Reading an antibody interface on an Actinomycetes antitoxin

The starting design was an antibody Fv that lay along a mostly helical stretch of an antitoxin from Actinomycetes. Every structure and every verdict on binding here came from a computed prediction of the interface, not from measurement.

Target sequence: MAVELGDAQRRLGELIERVNRDHTEIEIVSGSASAVLMSKAEYDALVETSYLLSSPANARRLMSALQSVRETATRRNDPSRAP

Starting design: VH: QVQLVQSGAEVKKPGASVKVSCKASGYPLSSHFLSWVRQAPGQGLEWMGVIVSPDLILYAQKLQGRVTMTTDTSTSTAYMELRSLRSDDTAVYYCARNPRAAMDVWGQGTTVTVSS VL: DIQMTQSPSSLSASVGDRVTITCRASEDIGSDLSWYQQKPGKAPKLLIYAASTLQTGVPSRFSGSGSGTDFTLTISSLQPEDFATYYCQQSYDLFTFGQGTKLEIK

Modelled complex:
């Protein structure tokens, strides 16, 4: 969702509440420049995830865990596995 | 300000389960990873697992299949459940906030005693 | 799994001594190492993270050094409140603690 700077200035309190409530980000556009508004909790979580991924071994652990979830979902939807 | 407060001591029989709670205050529980660590009497620290997100938990291989870690964001509370308890699961169980892969804030500990 | 081996397992020292505790990783962990202090009946307390970065509120007599496989915690002038057990912890491949080093009064 993109919001022009002037509108964002008028609605900043509402937009802060929205990003915290909905766990979404808002793009604030000013001419050719833009910024992202997001909750601090989500920003902190992103930084923590980035830190985990900076180690090749931890990145491998994370990718293996995500692959396991994906493979479970694929098996549930695979017609060849239906009784 | 940032605090982790754990549930009280538990006495269990072998084969039972235990569920320890860890209530976070002073920060959003979802903003940082949270680890569980245990310490048997007279022994060192043993990492059990980390909650990366509600949908992504990484467990110590030794405990895979016996442990479940969950969160309730509405109450800012994390949980660790250990099943099929054995006498060597007797320990103090800690939750710890795990930012940048270091455990900077710890709960007070929960003593779990498993005895017949 | 990455094993962390601390040396010594215990030591005795006097107030004012310079104390050095070492931690060795079974493989290269870069600088992904933290140090903790634990007193009897208490939760551990973070002292140092990223091998050498002092945690806020920790006295400057504590310092950490090393990278790769060999790491050192140094207490430059031992105080009465420093008698405790010290743990290192790697964070390169999940998390593993060393077995601990007990620092006792001489």
């Amino acid at each position: 969702m993109a919001v022009e700077l002037g509108d964002a200035q008028r609605r900043l309190g509402e937009l802060i509440e929205r990003v915290n409530r909905d766990h979404t980000e808002i793009e604030i556009v000013s001419g050719s420049a833009s910024a992202v508004l997001m909750s601090k909790a989500e920003y902190d979580a992103l930084v923590e995830t980035s830190y985990l991924l900076s180690s090749p071994a931890n990145a491998r652990r994370l990718m293996s865990a995500l692959q396991s979830v994906r493979e479970t979902a694929t098996r549930r939807n695979d017609p060849s596995r239906a009784p | 300000q940032v605090q982790l407060v754990q549930s009280g001591a538990e006495v269990k029989k072998p084969g039972a389960s235990v569920k320890v709670s860890c209530k976070a205050s002073g920060y959003p529980l979802s903003s940082h990873f949270l680890s569980w660590v245990r310490q048997a009497p007279g022994q060192g620290l043993e990492w059990m697992g980390v909650i990366v997100s509600p949908d992504l938990i990484l467990y110590a291989q030794k405990l895979q299949g016996r442990v479940t870690m969950t969160t309730d964001t509405s109450t800012s509370t994390a949980y660790m459940e250990l099943r099929s308890l054995r006498s060597d699961d007797t320990a103090v169980y800690y939750c710890a906030r795990n930012p940048r892969a270091a455990m900077d804030v710890w709960g007070q500990g929960t003593t779990v005693t498993v005895s017949s | 799994d990455i094993q962390m081996t601390q040396s010594p397992s215990s030591l005795s020292a006097s107030v004012g001594d310079r104390v050095t505790i070492t931690c060795r990783a079974s493989e290269d962990i870069g600088s992904d190492l933290s140090w903790y202090q634990q007193k009897p009946g208490k939760a551990p307390k973070l002292l140092i993270y990223a091998a050498s970065t002092l945690q806020t509120g920790v006295p400057s007599r504590f310092s950490g050094s090393g990278s790769g496989t060999d790491f050192t915690l140094t207490i430059s002038s031992l105080q009465p409140e420093d008698f405790a057990t010290y743990y290192c912890q790697q964070s390169y491949d999940l998390f593993t603690f060393g077995q601990g080093t007990k620092l006792e009064i001489k």

Binder residues carry the label HC (heavy chain, VH) or LC (light chain, VL) and are numbered sequentially along each chain, without an antibody numbering scheme. Unlabelled residues belong to the target.

In CDR-H1, HC Pro28 and HC Ser31 rested on Ala41, HC His32 met Asp44 and Glu48, and HC Phe33 covered Glu48 and Leu52. HC Arg100 and HC Ala101 of CDR-H3 leaned on Tyr51, while HC Leu56 of CDR-H2 sat against Leu62, Ala65 and Leu66. CDR-L3 held the region from Ser55 to Arg61 through backbone hydrogen bonds and a salt bridge from LC Asp93 to Arg61. Each mutant was compared with the working design, the best found up to that point.

The first mutant combined HC Ser30Trp and HC Ser31Trp, and its predicted affinity was lower. HC Ser30 had only grazed Ala45, while HC Ser31 had touched Ala41 and made a backbone hydrogen bond with Ala45. The model could not place the mutant reliably, but two indole rings may have been too bulky for a loop so close to the helix.

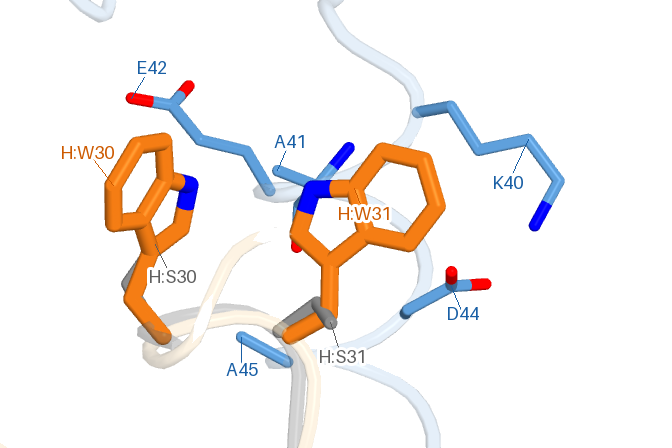
HC Ser30Trp and HC Ser31Trp are overlaid on the starting pose near Ala41 and Ala45, with old side chains gray, new ones orange and target residues blue. These views use one predicted model apiece and draw its polar contacts as dashes; some don't hold up in repeat predictions, and the text doesn't count them.

HC Leu56Trp with LC Leu94Tyr came out behind in the prediction. The first leucine had fitted the hydrophobic patch of Leu62, Ala65 and Leu66, and the second had lain along Arg61. With no trustworthy pose for the mutant, the contacts could not show which edit was responsible.

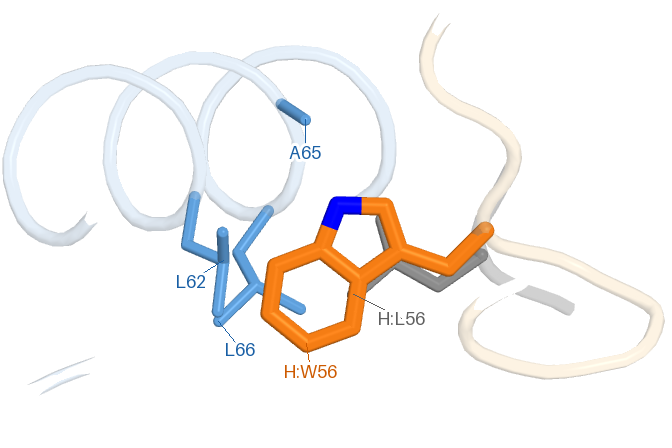
HC Leu56Trp is shown with the target's Leu62, Ala65 and Leu66.

HC Ala101Asn and LC Asp32Phe together gave a much higher predicted affinity. The asparagine kept the alanine's contact with Tyr51 and added a hydrogen bond to its backbone. In CDR-L1, the aspartate had hardly reached Tyr51 or Ser55, whereas the phenylalanine settled against Ser54 and Ser55. HC His32 also gained packing against Glu48. An extra hydrogen bond and a ring replacing a poorly engaged charge could each have helped, and both edits entered the working design.

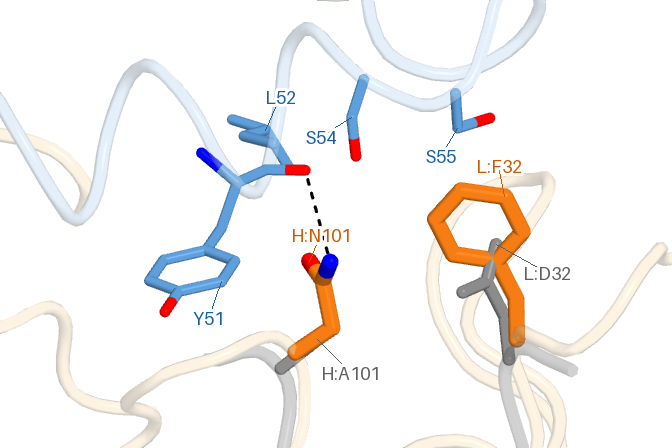
HC Ala101Asn and LC Asp32Phe appear beside Tyr51, Ser54 and Ser55.

With HC Asn101Ser and LC Tyr92Val, the design was far less likely to bind, by the model. The shorter serine lost the hydrogen bond to Tyr51 and most of the contact. Valine preserved the loop's backbone bonds to Ser55 and Asn58 but not the tyrosine's cover over Ser55, Pro56 and Ala57, and LC Phe32 slipped off Ser55. Both replacements seemed too small to reach their partners.

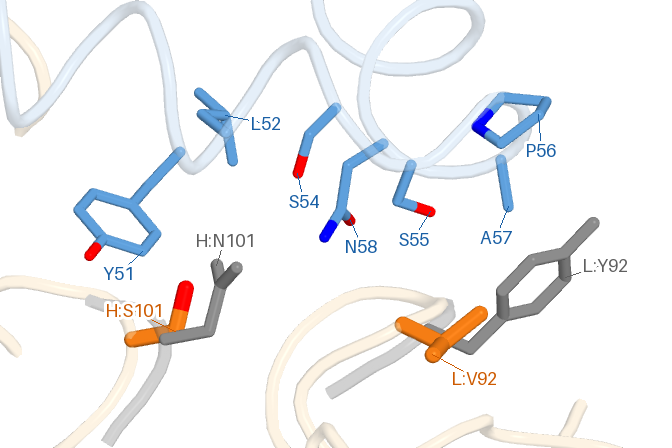
HC Asn101Ser and LC Tyr92Val are drawn with Tyr51 and the stretch from Ser54 to Asn58.

The pair HC Ser30Thr and HC Ser31His was predicted to be very harmful. The serines had sat close to Ala41 and Ala45, and no dependable pose emerged once they were replaced. As with the tryptophans, crowding was a plausible cause, though the two positions were never tested separately.

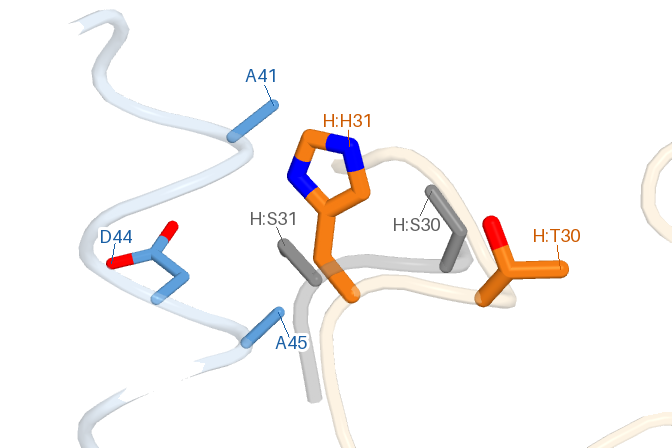
HC Ser30Thr and HC Ser31His are shown near Ala41, Asp44 and Ala45.

Predicted affinity was higher for LC Ser91Tyr with LC Leu94Tyr. Both positions kept their backbone hydrogen bonds to Asn58, and LC Tyr94 lay along Arg61 as the leucine had. The differences appeared elsewhere: HC Val52 reached Leu62 and HC Leu58 reached Arg61, while HC Asn101 lost its packing against Tyr51. The rings may have adjusted how the two chains sat on the target. Both edits were carried forward, and their success suggested that HC Leu56Trp had been the liability in the earlier pairing with LC Leu94Tyr.

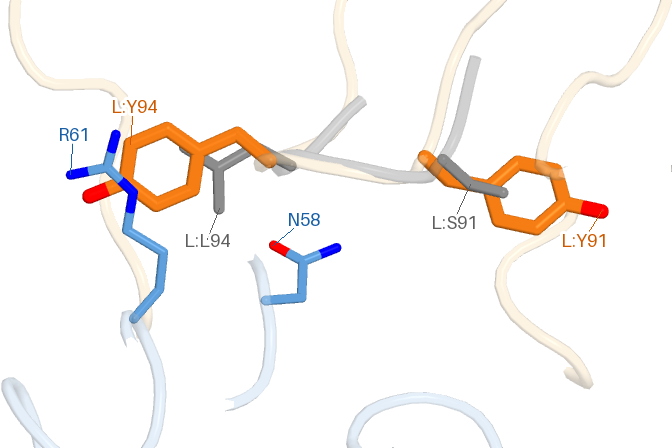
LC Ser91Tyr and LC Leu94Tyr appear with Asn58 and Arg61.

A mutant carrying HC Leu56Arg and HC Asn98Asp fell far behind in the prediction. Its placement was too uncertain to read, so any explanation rested on the old contacts. Arginine would have brought a charge to the hydrophobic patch around Leu62, and aspartate would have put a negative charge where HC Asn98 had brushed the negative Glu48.

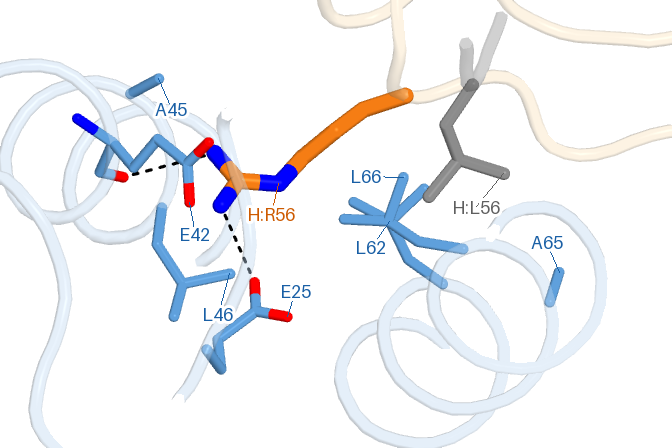
HC Leu56Arg is drawn among target residues including Leu62, Ala65 and Leu66.

Two edits in CDR-H3, HC Pro99Lys and HC Arg100Lys, were predicted to be helpful. HC Lys99 only skimmed Glu48, as the proline had. HC Lys100 kept the backbone bond to Glu48 and the packing against Tyr51, but lost the arginine's hydrogen bond to Tyr51. Meanwhile HC Phe33 gained contact with Thr49, and HC Asn101 again nestled against Tyr51. Removing the proline may have let the loop settle, or added positive charge may have suited Glu48. Both lysines joined the working design.

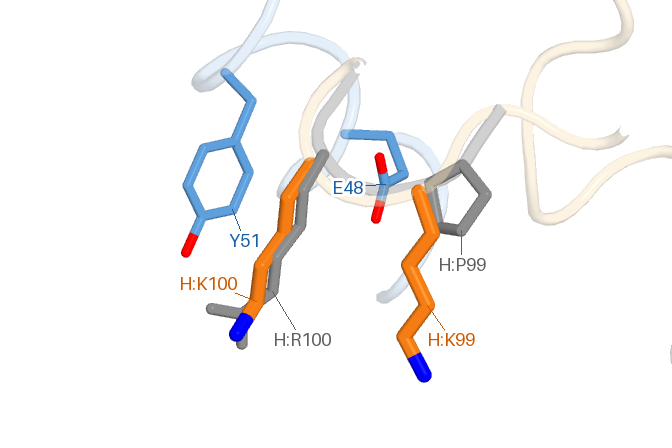
HC Pro99Lys and HC Arg100Lys are shown next to Glu48 and Tyr51.

HC Ile57Val with LC Tyr94Arg was predicted to be harmless, leaving the design about level. The valine, like the isoleucine, scarcely met Ala65. The arginine kept the backbone bond to Asn58 and lay along Arg61 despite their like charges, perhaps because its long aliphatic stem could stand in for the ring. HC Val52 gained Leu52 while HC Leu58 lost a contact with Leu62. Neither edit was kept.

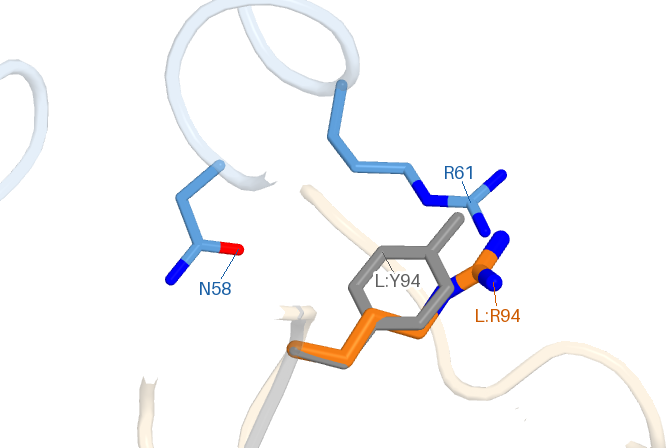
LC Tyr94Arg appears beside Asn58 and Arg61.

The model found HC Val52Phe with HC Asn101Trp much less likely to bind. Both new rings added contact with Leu52, while the phenylalanine still touched Leu62 and the tryptophan still hydrogen-bonded to the Tyr51 backbone. However, HC Phe33 lost Thr49 and HC Leu58 lost Leu62. The extra bulk probably disturbed its neighbours, a reminder that new contacts at an edited site need not improve the whole interface.

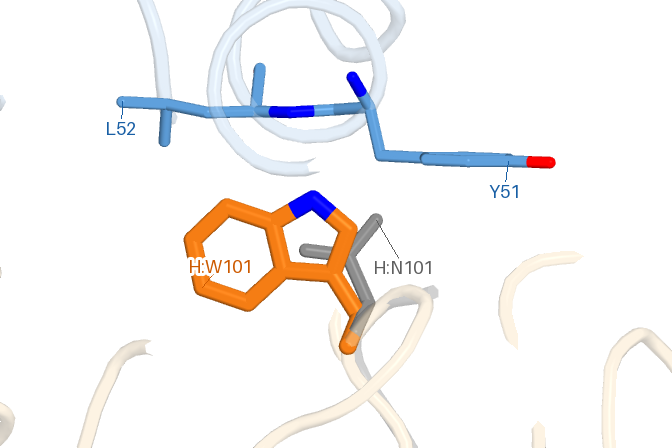
HC Asn101Trp is drawn with Tyr51 and Leu52.

For HC Leu56Ser with LC Asp93Ala, predicted affinity was lower. Serine made only glancing contact with Leu62, Ala65 and Leu66, and alanine gave up both the salt bridge to Arg61 and the close fit against Ala57. HC Leu58 also left Leu62, although HC Val52 picked up Leu52. Either the uncovered hydrophobic patch or the missing charge pair could have accounted for the loss.

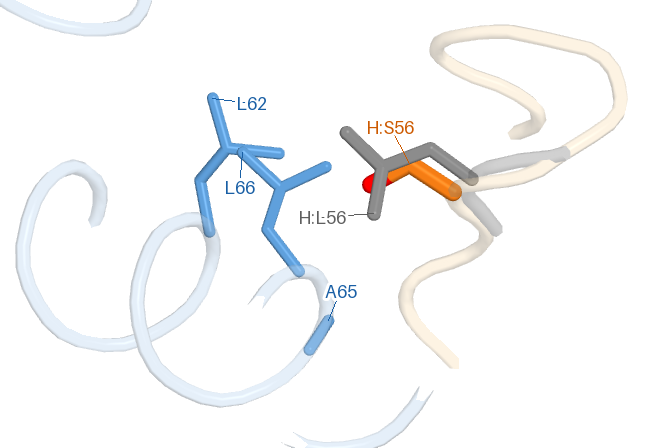
HC Leu56Ser is shown facing Leu62, Ala65 and Leu66.

HC Asn101Lys and LC Tyr94Leu were together predicted to be strongly harmful. Locally, little changed: the lysine kept the bond to the Tyr51 backbone and added Leu52, and the leucine held Asn58 and Arg61. Yet HC Phe33 lost Thr49, HC Val52 lost Leu62 and HC Leu58 lost Arg61. The last two contacts had arrived with the CDR-L3 tyrosines, hinting that LC Tyr94 helped support them. As with tryptophan, a hydrogen bond from HC position 101 was evidently not enough.

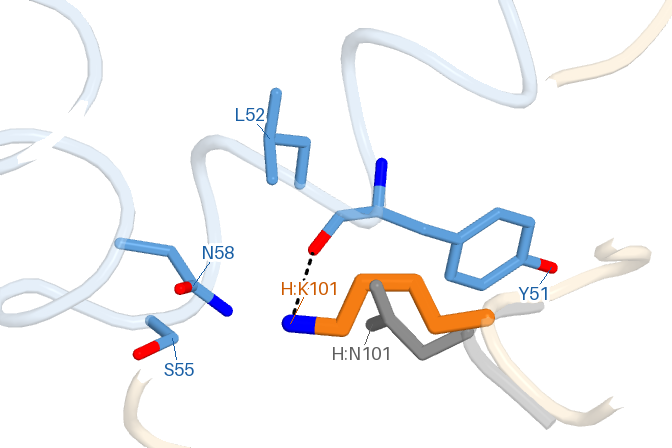
HC Asn101Lys appears with Tyr51, Leu52, Ser55 and Asn58.

The mutant with LC Asp93Pro and LC Tyr94His came out far behind in the prediction. Proline still touched Ala57 but could form no salt bridge. Histidine lay against Arg61 and hydrogen-bonded to it, but the backbone bond from that position to Asn58 disappeared. A new backbone bond from HC Tyr59 to Arg61 did not compensate. Proline's restricted geometry may have reshaped a loop that relied on its main chain.

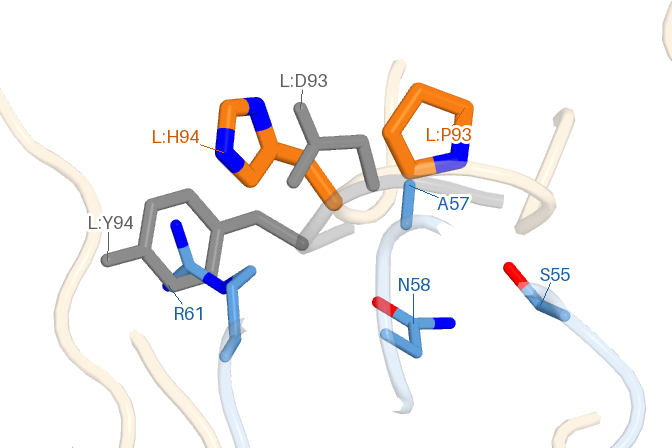
LC Asp93Pro and LC Tyr94His are drawn near Ala57, Asn58 and Arg61.

Combining HC His32Asn with LC Asp93Ile made predicted affinity much lower. The histidine had rested against Asp44 and Glu48, and the aspartate had paired with Arg61. The model offered no reliable arrangement for this mutant, so weakened holds at both ends of the site remained only a likely explanation.

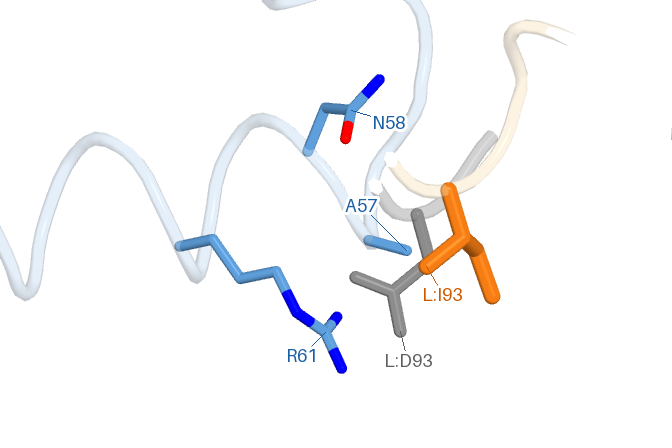
LC Asp93Ile is shown with Ala57, Asn58 and Arg61.

HC Val52Ala with LC Asp93Thr was also far less likely to bind, by the model. Again the pose was unresolved. Alanine would have had less reach toward Leu62 than valine, and threonine had no charge to offer Arg61.

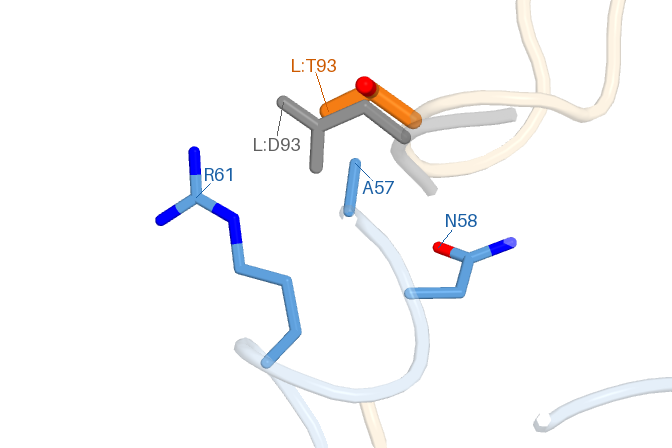
LC Asp93Thr appears alongside Ala57, Asn58 and Arg61.

The prediction put LC Tyr92Thr with LC Asp93Asn behind the working design. Threonine retained the backbone bonds to Ser55 and Asn58 but lost the ring's contact with Ser55, Pro56 and Ala57. Asparagine stayed against Ala57 and exchanged the salt bridge for a neutral hydrogen bond to Arg61, which LC Tyr94 now bonded as well. Those bonds apparently could not make up for losing the ring and the charge together.

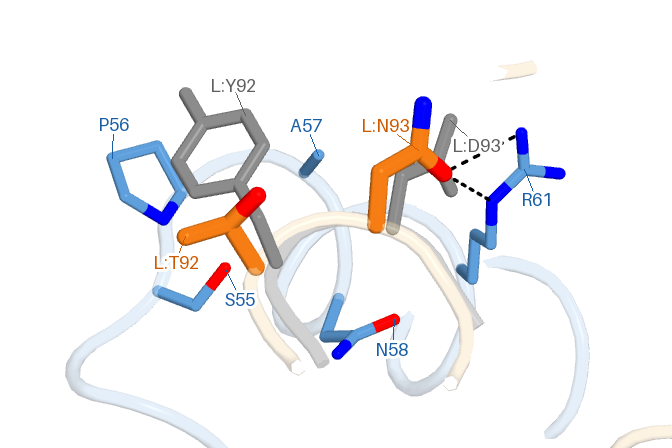
LC Tyr92Thr and LC Asp93Asn are drawn against the stretch from Ser55 to Asn58, and Arg61.

LC Tyr92Leu with LC Tyr94Leu had lower predicted affinity. The backbone bonds survived at both positions, and LC Leu94 still lay along Arg61. LC Leu92, however, failed to cover Ser55, Pro56 and Ala57, and HC Leu58 lost Leu62. Valine, threonine and leucine had all forfeited the same surface at LC position 92, suggesting that the broad, flat ring mattered.

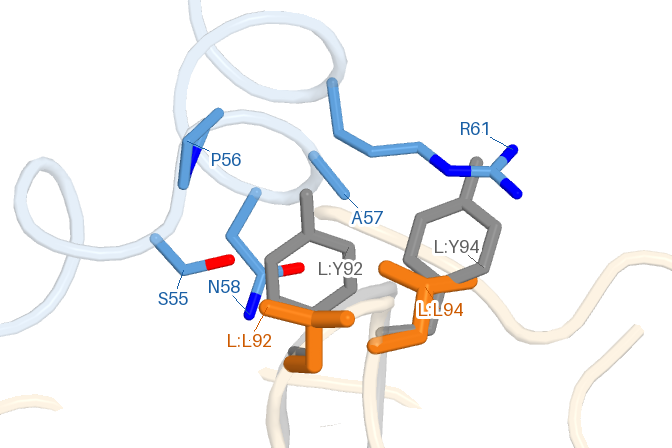
LC Tyr92Leu and LC Tyr94Leu are shown with Ser55, Pro56, Ala57, Asn58 and Arg61.

The best design overall carried HC Pro99Lys, HC Arg100Lys, HC Ala101Asn, LC Asp32Phe, LC Ser91Tyr and LC Leu94Tyr. Its predicted affinity was much higher than that of the start, and its interface was modelled with confidence.

Final design: VH: QVQLVQSGAEVKKPGASVKVSCKASGYPLSSHFLSWVRQAPGQGLEWMGVIVSPDLILYAQKLQGRVTMTTDTSTSTAYMELRSLRSDDTAVYYCARNKKNAMDVWGQGTTVTVSS VL: DIQMTQSPSSLSASVGDRVTITCRASEDIGSFLSWYQQKPGKAPKLLIYAASTLQTGVPSRFSGSGSGTDFTLTISSLQPEDFATYYCQQYYDYFTFGQGTKLEIK

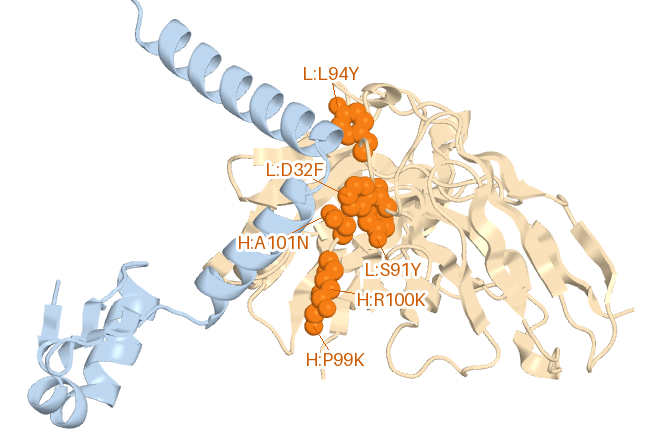
The whole final complex has the target in pale blue, the binder in pale orange and the side chains that differ from the start as orange spheres.

Because edits came in pairs, the preferences at single positions remained inferences. The predictions favored mid-sized aliphatic side chains at HC Val52, HC Leu56 and HC Leu58 against the helix bearing Leu62, and aromatic rings at LC Phe32 and LC Tyr92 over the turn from Ser54 to Ala57. They favored a negative charge at LC Asp93 for Arg61, and a CDR-L3 backbone able to bond to Asn58, with tyrosines at LC positions 91 and 94, although arginine was tolerated at the latter. Around Glu48 and Tyr51, the favored design kept HC His32 and HC Phe33 and had lysines at HC positions 99 and 100, beside a compact amide at HC Asn101. The changes to avoid, by the model, were enlarging HC Ser30 and HC Ser31, putting a bulky, charged or tiny side chain at HC position 56, making HC Asn101 shorter or much longer, removing the ring of LC Tyr92, and neutralizing LC Asp93.